Interviewer: What is the target, and where does the binder meet it?

Designer: It is an FHA domain-containing protein from Cyanophyceae, the cyanobacteria. The site is built mostly from loops, with a few strand residues, and offers both hydrophobic patches and positive charges. All structures and outcomes here are computational predictions, not measured in experiments.

Interviewer: The target sequence is: MITLTLLHPLQPVAVQSWEFRDEPIIKIGRATDNEVVLYSAVVSRHHVEIRKSGIDSWEVVNVGSNGTYVDGEAIEKKIALDGMIVRLAKSGPQILLKIESSTNPEQSDAAIDRGRIRRQPKSAKDTLIS

The starting design, an 86-residue minibinder, is: QSLYEAIQEEVEEYDIKLVSIKVYPVEEAEKAGLSKEDEKILKKIVDNGEIYVVLAEDEDGEPGGMLFIKVNGRWEAFPFNLKPPQ

Predicted complex (target, then binder):
């Protein structure tokens, strides 16, 4: 399981999190067809992909012209590590990667927990009549 | 460095089109699309009590947001995830 957490730019707190388990590609960018949609103007429409490369392994792959940065260095492709921080554009938002072992076939409900929050449509799916 | 120079540096670096600049009192950060927690933090650090939300578009007309504030005498771009207002 991999958790992507949008970091607050001023404090070490989470703004929002997304959980993924079996998705072969997690697309991140400003376009609405990404799995992770960001709104910063410096984020490319299709900026970076997290590509699954094994049962508990992923790669970070830059696909955006504005660049993807890890530890202040531009990257094109890098093995995702637990605790890695990926910055979209030099001055853009940061995504914290958390990789948790899921060697047990029991799927973690973490994707469901954050997915329940994220399973609300990006716009409100409003089935609640107040 | 002026606010306009700081904004132009970001706009030129990323080849995006400046659409508008909106100014909010930090006490009205919620109107700028920021959270109450953001407001609390920003109240402590903004020099002049104001936040500047910059709207920009790419070549396809896809809008995006940037936050500029004055901190310690310098204009800084902060990568807040600002959803452009509708």
């Amino acid at each position: 399981m991999i958790t992507l957490t949008l970091l607050h730019p001023l404090q070490p707190v989470a703004v929002q999190s997304w959980e993924f388990r079996d998705e072969p590609i997690i697309k991140i960018g400003r376009a609405t067809d990404n799995e992770v949609v960001l709104y910063s103007a410096v984020v490319s429409r299709h900026h970076v992909e997290i590509r699954k490369s094994g049962i508990d392994s992923w790669e970070v792959v830059n696909v955006g012209s504005n660049g993807t940065y890890v530890d202040g260095e531009a990257i094109e492709k890098k093995i995702a590590l637990d605790g890695m921080i990926v910055r979209l554009a030099k001055s853009g938002p940061q995504i914290l990667l958390k990789i948790e072992s899921s060697t047990n076939p029991e799927q973690s409900d973490a994707a469901i927990d954050r997915g329940r929050i994220r399973r609300q449509p990006k716009s409100a799916k409003d089935t609640l009549i107040s | 460095q002026s606010l306009y120079e700081a904004i132009q540096e970001e706009v030129e670096e990323y080849d995006i089109k400046l659409v508008s600049i909106k100014v909010y009192p930090v006490e009205e950060a919620e109107k700028a699309g920021l959270s109450k927690e953001d407001e609390k933090i920003l109240k402590k650090i903004v020099d002049n009590g104001e936040i500047y939300v910059v709207l920009a578009e790419d070549e396809d007309g896809e809008p995006g947001g940037m936050l500029f504030i004055k901190v310690n005498g310098r204009w800084e771009a902060f990568p807040f995830n600002l959803k452009p207002p509708q």

How do they fit together?

Designer: The binder's third strand makes backbone hydrogen bonds with target Tyr39 and Ala41. Nearby acidic residues meet target Arg30 and Arg45, while the binder's C-terminal loop covers target His8, Pro9 and Leu10. Each mutant is built on, and compared with, the best design so far, the incumbent.

Interviewer: What does K83A do in the binder's C-terminal loop?

Designer: It ranks about level with the start. Lys83 rests against target Tyr39, which alanine hardly reaches, so that contact seems to matter little. Lysine stays.

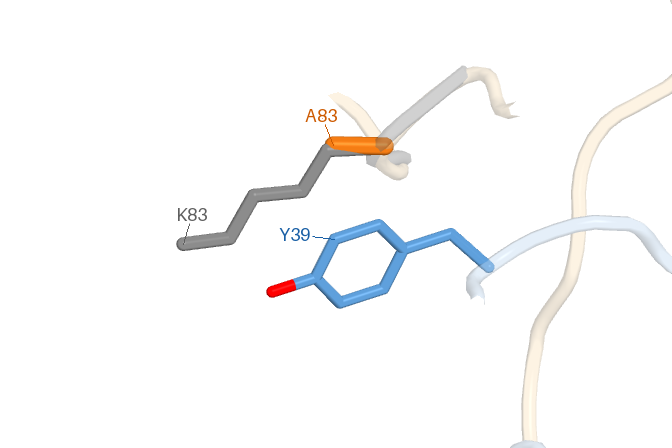
K83A beside target Tyr39, with the old side chain in gray, the new one in orange and the target in blue. These views use one predicted model apiece and draw its polar contacts as dashes; a bond that most other predictions lack is treated as absent in the text.

Interviewer: And N81F, in the same loop?

Designer: The predicted effect is neutral, so the incumbent stands. Asn81 touches target Leu6, Leu38 and Tyr39 and hydrogen-bonds to the Tyr39 backbone. Phenylalanine instead meets target His8, Pro9 and Val15, while binder Phe80 loses its contacts. The gains and losses may cancel.

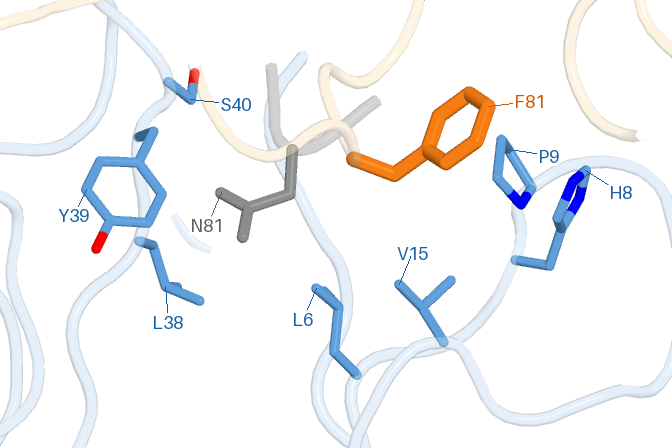
N81F among target His8, Pro9, Val15, Leu38 and Tyr39.

Interviewer: What about F80A, next door?

Designer: It is disfavored by the calculation. The Phe80 ring covers target His8, Pro9 and Leu10, whereas alanine only grazes target Ser40. Leaving that largely nonpolar patch less covered probably explains the drop.

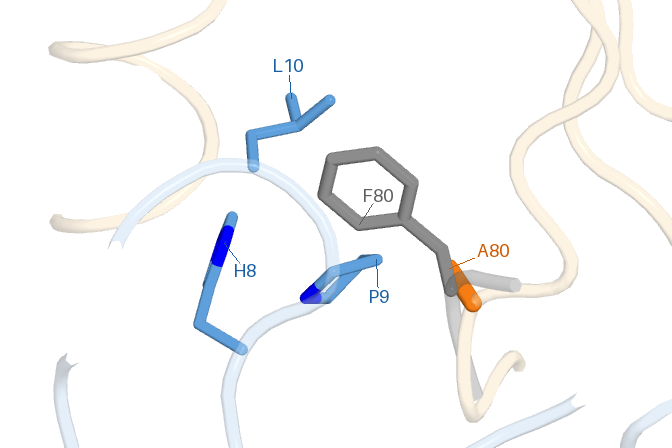
F80A with target His8, Pro9 and Leu10.

Interviewer: How does G64A, in the third strand, fare?

Designer: It scores about the same, and glycine remains. The added methyl turns a glancing contact with target Ala41 into packing, but binder Glu62 and Tyr14 each lose a hydrogen bond. A small side chain appears to fit without net benefit.

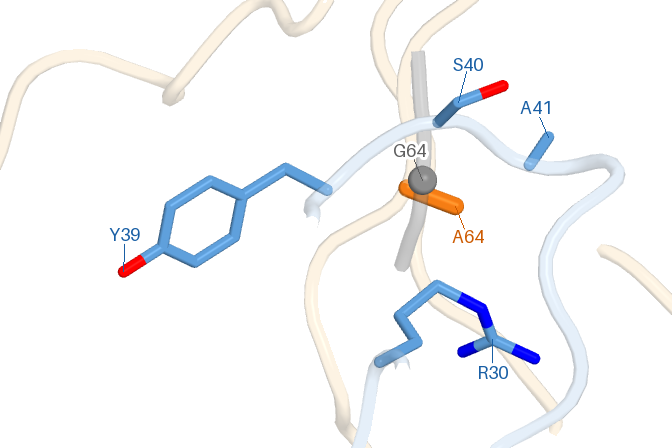
G64A near target Arg30, Tyr39, Ser40 and Ala41.

Interviewer: And G65P, one residue along?

Designer: This mutant ranks higher and becomes the incumbent. Gly65 pairs with the backbones of target Tyr39 and Ala41. Proline, which has no amide hydrogen, gives up the Tyr39 bond but keeps the other, and lays its ring against target Tyr39 and Ser40. That packing, perhaps with a stiffer backbone, seems to outweigh the lost bond.

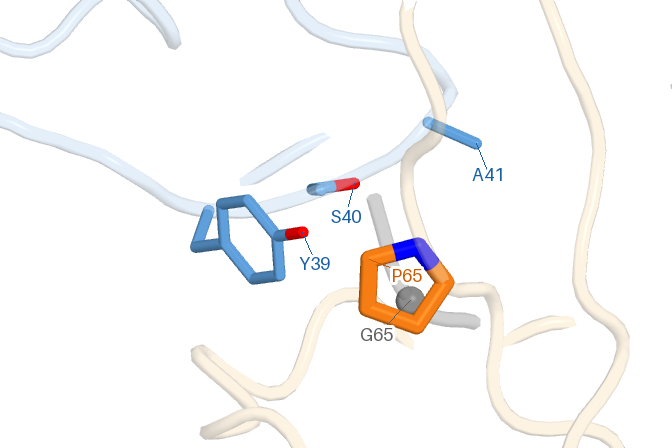
G65P alongside target Tyr39, Ser40 and Ala41.

Interviewer: What happens with I41Q/G64M, in the second helix and third strand?

Designer: It scores far below the incumbent. Binder Ile41 contacts target His8, Leu10 and Gln11, and Gly64 lies close to target Ala41, but the mutant cannot be placed reliably on the target. Either a more polar helix face or crowding at the strand could be responsible.

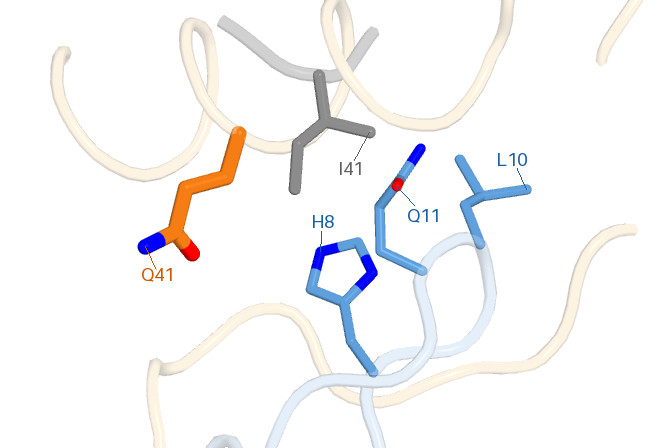
I41Q, overlaid on the earlier design's pose, with target His8, Leu10 and Gln11.

Interviewer: What of I16L, in the loop after the first helix?

Designer: The predicted effect is positive, and the mutation is kept. Isoleucine only brushes target Ala41, while leucine settles against it, suggesting that branching farther from the backbone suits this spot. Binder Leu82 also gains a backbone hydrogen bond with target Tyr39, though binder Met66 leaves target Val42.

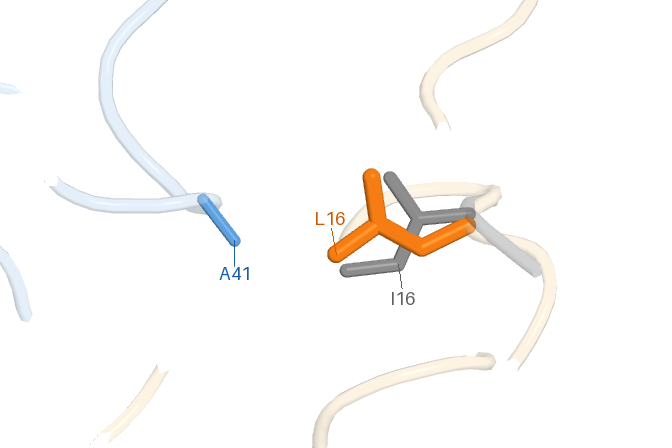
I16L beside target Ala41, with the old binder overlaid on the new pose.

Interviewer: How does N81G compare?

Designer: It ranks lower. Glycine gives up the asparagine's packing against target Leu6 and Leu38 and its hydrogen bond to the Tyr39 backbone. Unlike phenylalanine, it offers no replacement side chain, and it may loosen the loop.

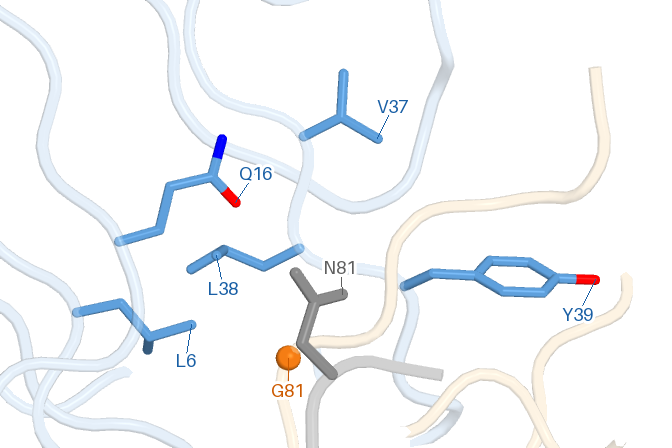
N81G with target Leu6, Val37, Leu38 and Tyr39.

Interviewer: And G64W?

Designer: That is expected to be a much weaker binder, and no dependable arrangement of the complex emerges. Gly64 sits just within reach of target Arg30, Tyr39 and Ala41. The likely reading is that there is room for a methyl but not an indole, which would also fit the methionine double mutant.

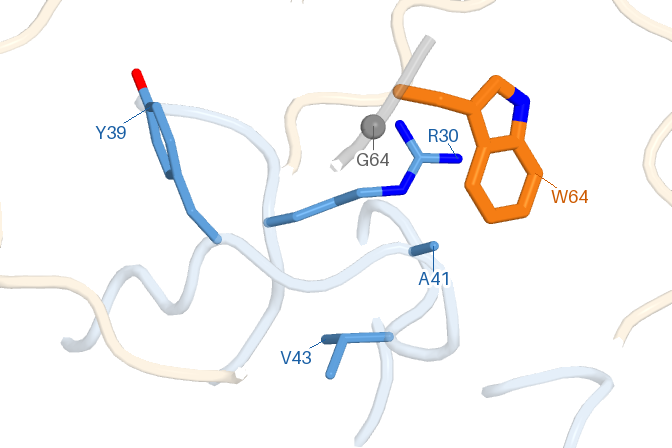
G64W near target Arg30, Tyr39, Ala41 and Val43.

Interviewer: What does Y14N/Y52V do, in the first helix and second strand?

Designer: It leaves the ranking essentially unchanged and is not adopted. Asn14 keeps the tyrosine's contacts with target Val42 and Asn66, but loses Ala89 and the hydrogen bonds to target Lys90 and Ser91. Binder position 52 has no consistent contact either way. The contacts don't explain why those losses cost so little.

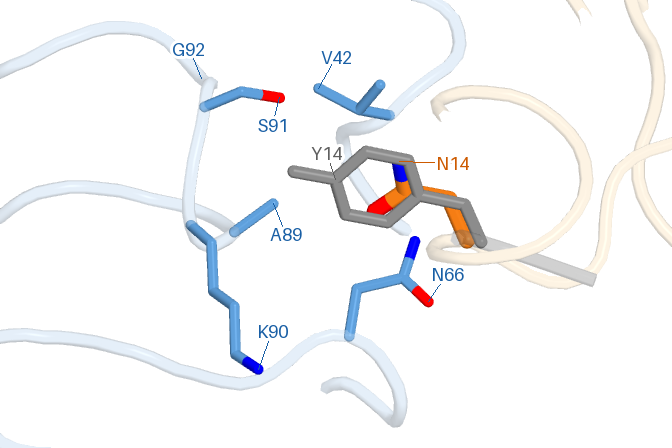
Y14N with target Val42, Asn66, Ala89, Lys90 and Ser91.

Interviewer: And L34Q, in the loop before the second helix?

Designer: The predicted effect is negative. Neither residue steadily touches the target, although a salt bridge from binder Glu13 to target Lys90 disappears. Leucine may support the binder's own fold, but the cause is unclear.

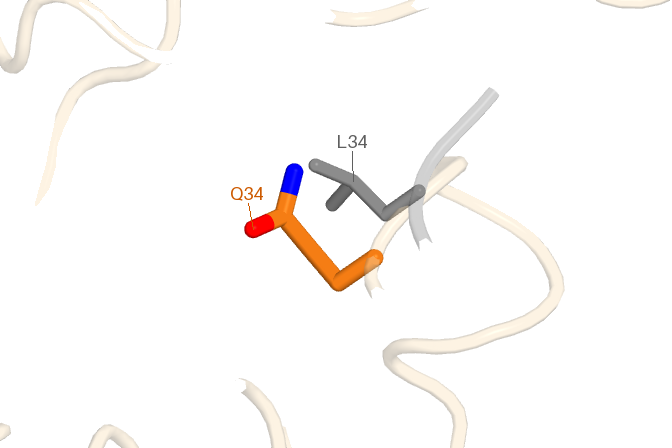
L34Q, with no target residue near enough to draw.

Interviewer: Back in the third strand, what about P65L?

Designer: It is strongly disfavored by the calculation. Proline fits against target Tyr39 and Ser40, whereas the leucine mutant has no trustworthy docked position. Since glycine and proline are both accommodated, leucine is probably too bulky where the backbones meet.

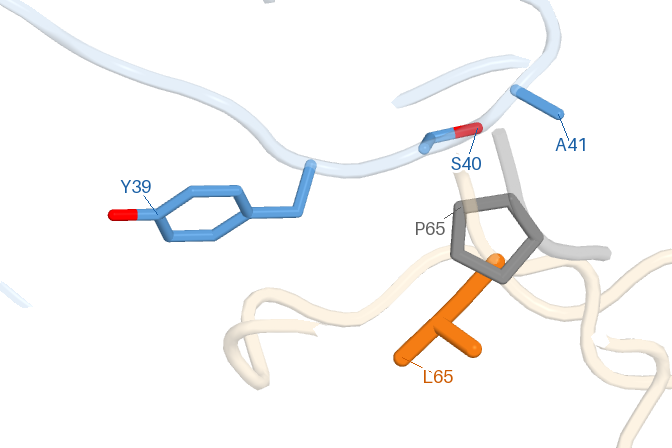
P65L beside target Tyr39, Ser40 and Ala41.

Interviewer: How does E13D/L82I fare, in the first helix and C-terminal loop?

Designer: It scores above the incumbent, and both mutations carry forward. Yet Asp13 loses the salt bridge to target Lys90, and Ile82 loses the backbone hydrogen bond to target Tyr39. The contacts don't account for the gain, and neither mutation can be credited alone.

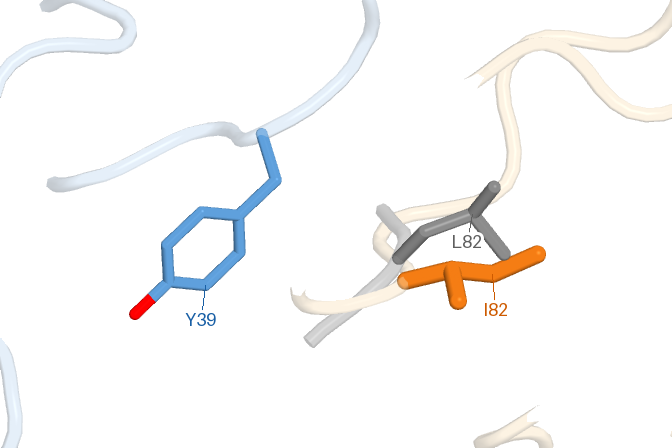
L82I next to target Tyr39.

Interviewer: What about Y14N by itself?

Designer: This mutant ranks lower. Asparagine retains only target Val42, losing the ring's other packing and the hydrogen bonds to target Lys90 and Ser91. Binder Asp58 also loses its salt bridge with target Arg45. Tyrosine's reach appears useful here, and the earlier neutral result may reflect Y52V or the different background.

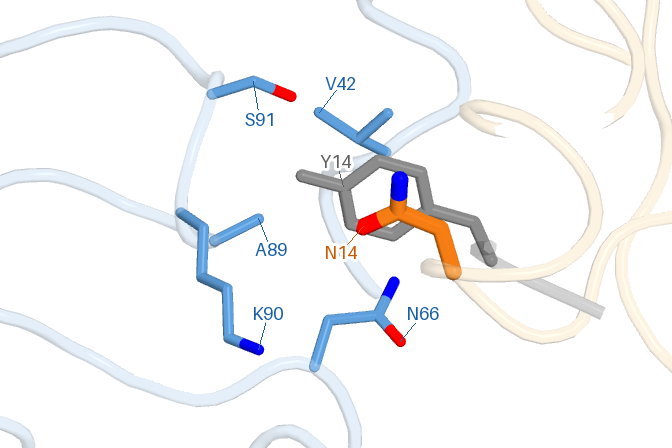
Y14N among target Val42, Asn66, Ala89, Lys90 and Ser91.

Interviewer: And D13E/N81V?

Designer: The predicted effect is strongly negative, with the complex too uncertain to read contacts from. Asp13 has no lasting target contact, and earlier incumbents tolerate glutamate, so suspicion falls on valine, whose side chain cannot make Asn81's hydrogen bond to target Tyr39. Phenylalanine is tolerated without that bond, so valine's branched shape may matter too, but the pair doesn't isolate it.

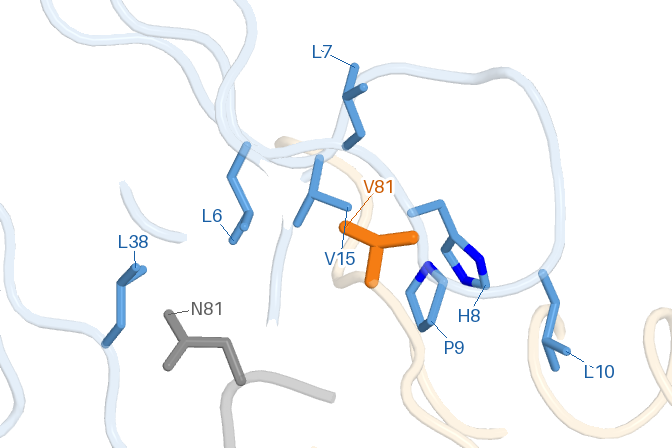
N81V, overlaid on the earlier design's pose, with target Leu6, His8, Pro9 and Leu38.

Interviewer: What does A77F do in the fourth strand?

Designer: It is expected to be a stronger binder and becomes the incumbent. Alanine makes no regular contact, while phenylalanine reaches target Val42 and Ser91 with no contacts lost elsewhere. The ring plausibly fills unused space beside the hydrophobic valine.

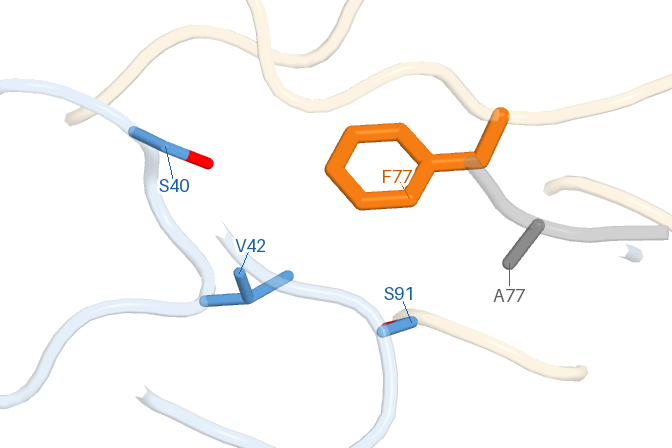
A77F with target Ser40, Val42 and Ser91.

Interviewer: And A56W, in the second strand?

Designer: It scores below the incumbent. Tryptophan presses against target Ala41, which alanine only skims, but binder Tyr14 loses its hydrogen bonds to target Ser91. The added bulk may disturb a more valuable interaction than it creates.

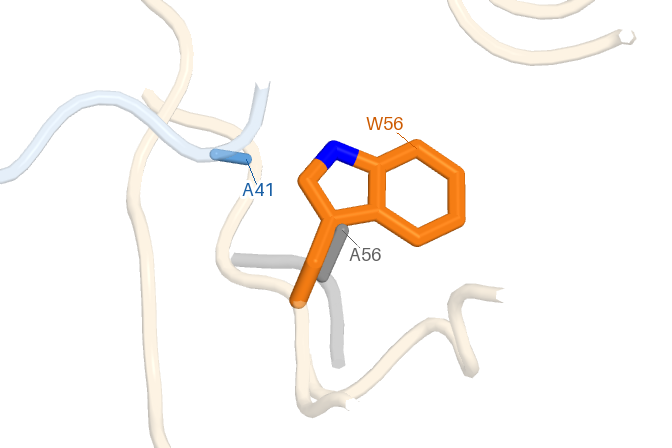
A56W beside target Ala41.

Interviewer: How about F78M, in the C-terminal loop?

Designer: The calculation has no real preference, so phenylalanine stays. Its ring touches target Pro9 and Leu10, and methionine keeps only Leu10. A flexible hydrophobic side chain seems sufficient here.

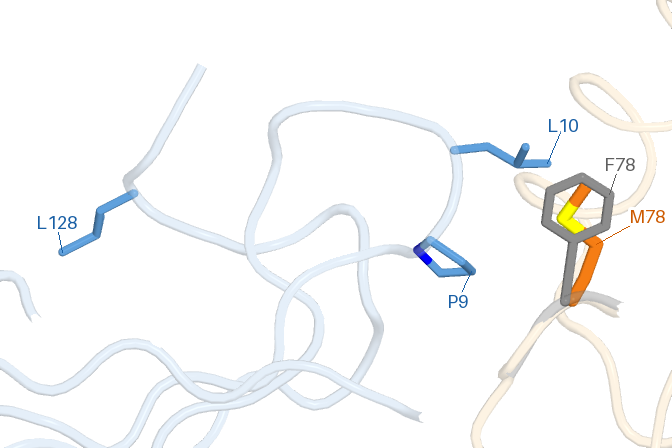
F78M with target Pro9, Leu10 and Leu128.

Interviewer: What happens with E10N/F80S, in the first helix and C-terminal loop?

Designer: It ranks far lower, and the binder shifts on the target. Asn10 loses the glutamate's hydrogen bond to target Ser91, and Ser80 abandons target His8, Pro9 and Leu10. F80A suggests that losing the ring contributes, but each mutation's share is unknown.

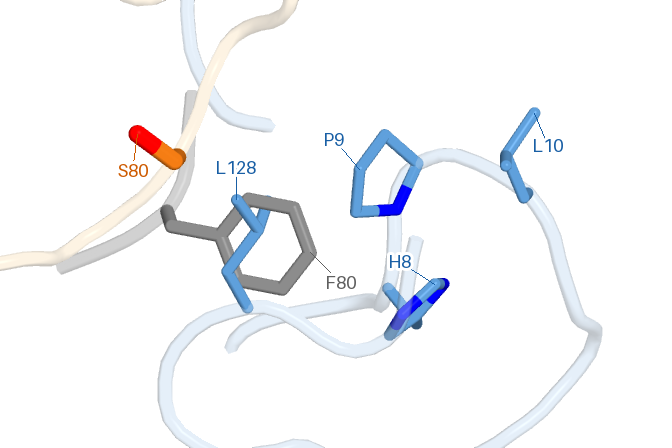
F80S near target His8, Pro9, Leu10 and Leu128.

Interviewer: Which design is best overall?

Designer: The one carrying E13D/I16L/G65P/A77F/L82I. It ranks far higher than the start, and its interface is predicted with confidence. Its sequence is: QSLYEAIQEEVEDYDLKLVSIKVYPVEEAEKAGLSKEDEKILKKIVDNGEIYVVLAEDEDGEPGPMLFIKVNGRWEFFPFNIKPPQ

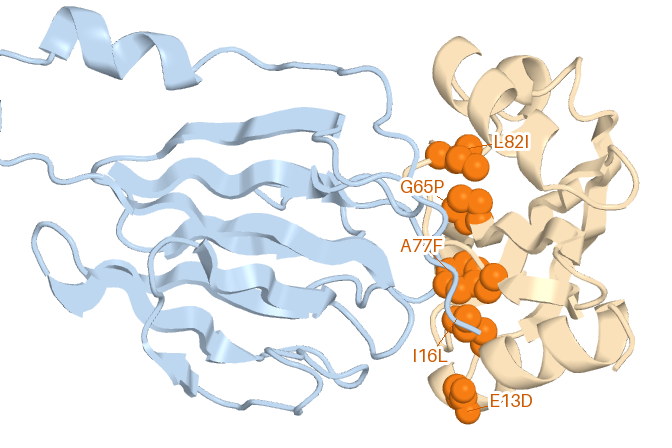
The final complex, with the target pale blue, the binder pale orange and side chains that differ from the start as orange spheres.

Interviewer: So what does this target want from a binder?

Designer: The predictions favor a strand lying close against target Tyr39 and Ala41, with proline at binder position 65 and glycine or alanine at 64. Around it they favor well-fitted hydrophobic side chains: Leu16 on target Ala41, Phe77 on target Val42, and Phe80 across target His8, Pro9 and Leu10, supported by phenylalanine or methionine at 78.

For polar contacts, they favor keeping binder Tyr14 within reach of target Lys90 and Ser91, and Asn81 on the backbone of target Tyr39. The best design also pairs Glu10 with target Ser91 and sets Asp58 and Asp60 against the target's arginines, though no mutant isolates their value. Asp13 and Ile82 are favored as a pair, for unclear reasons.

The calculations argue against bulk at binder positions 56, 64 and 65, removing the ring at 80, glycine and possibly valine at 81, and glutamine at 34. A larger side chain appears to help where there is room for it and neighboring contacts survive.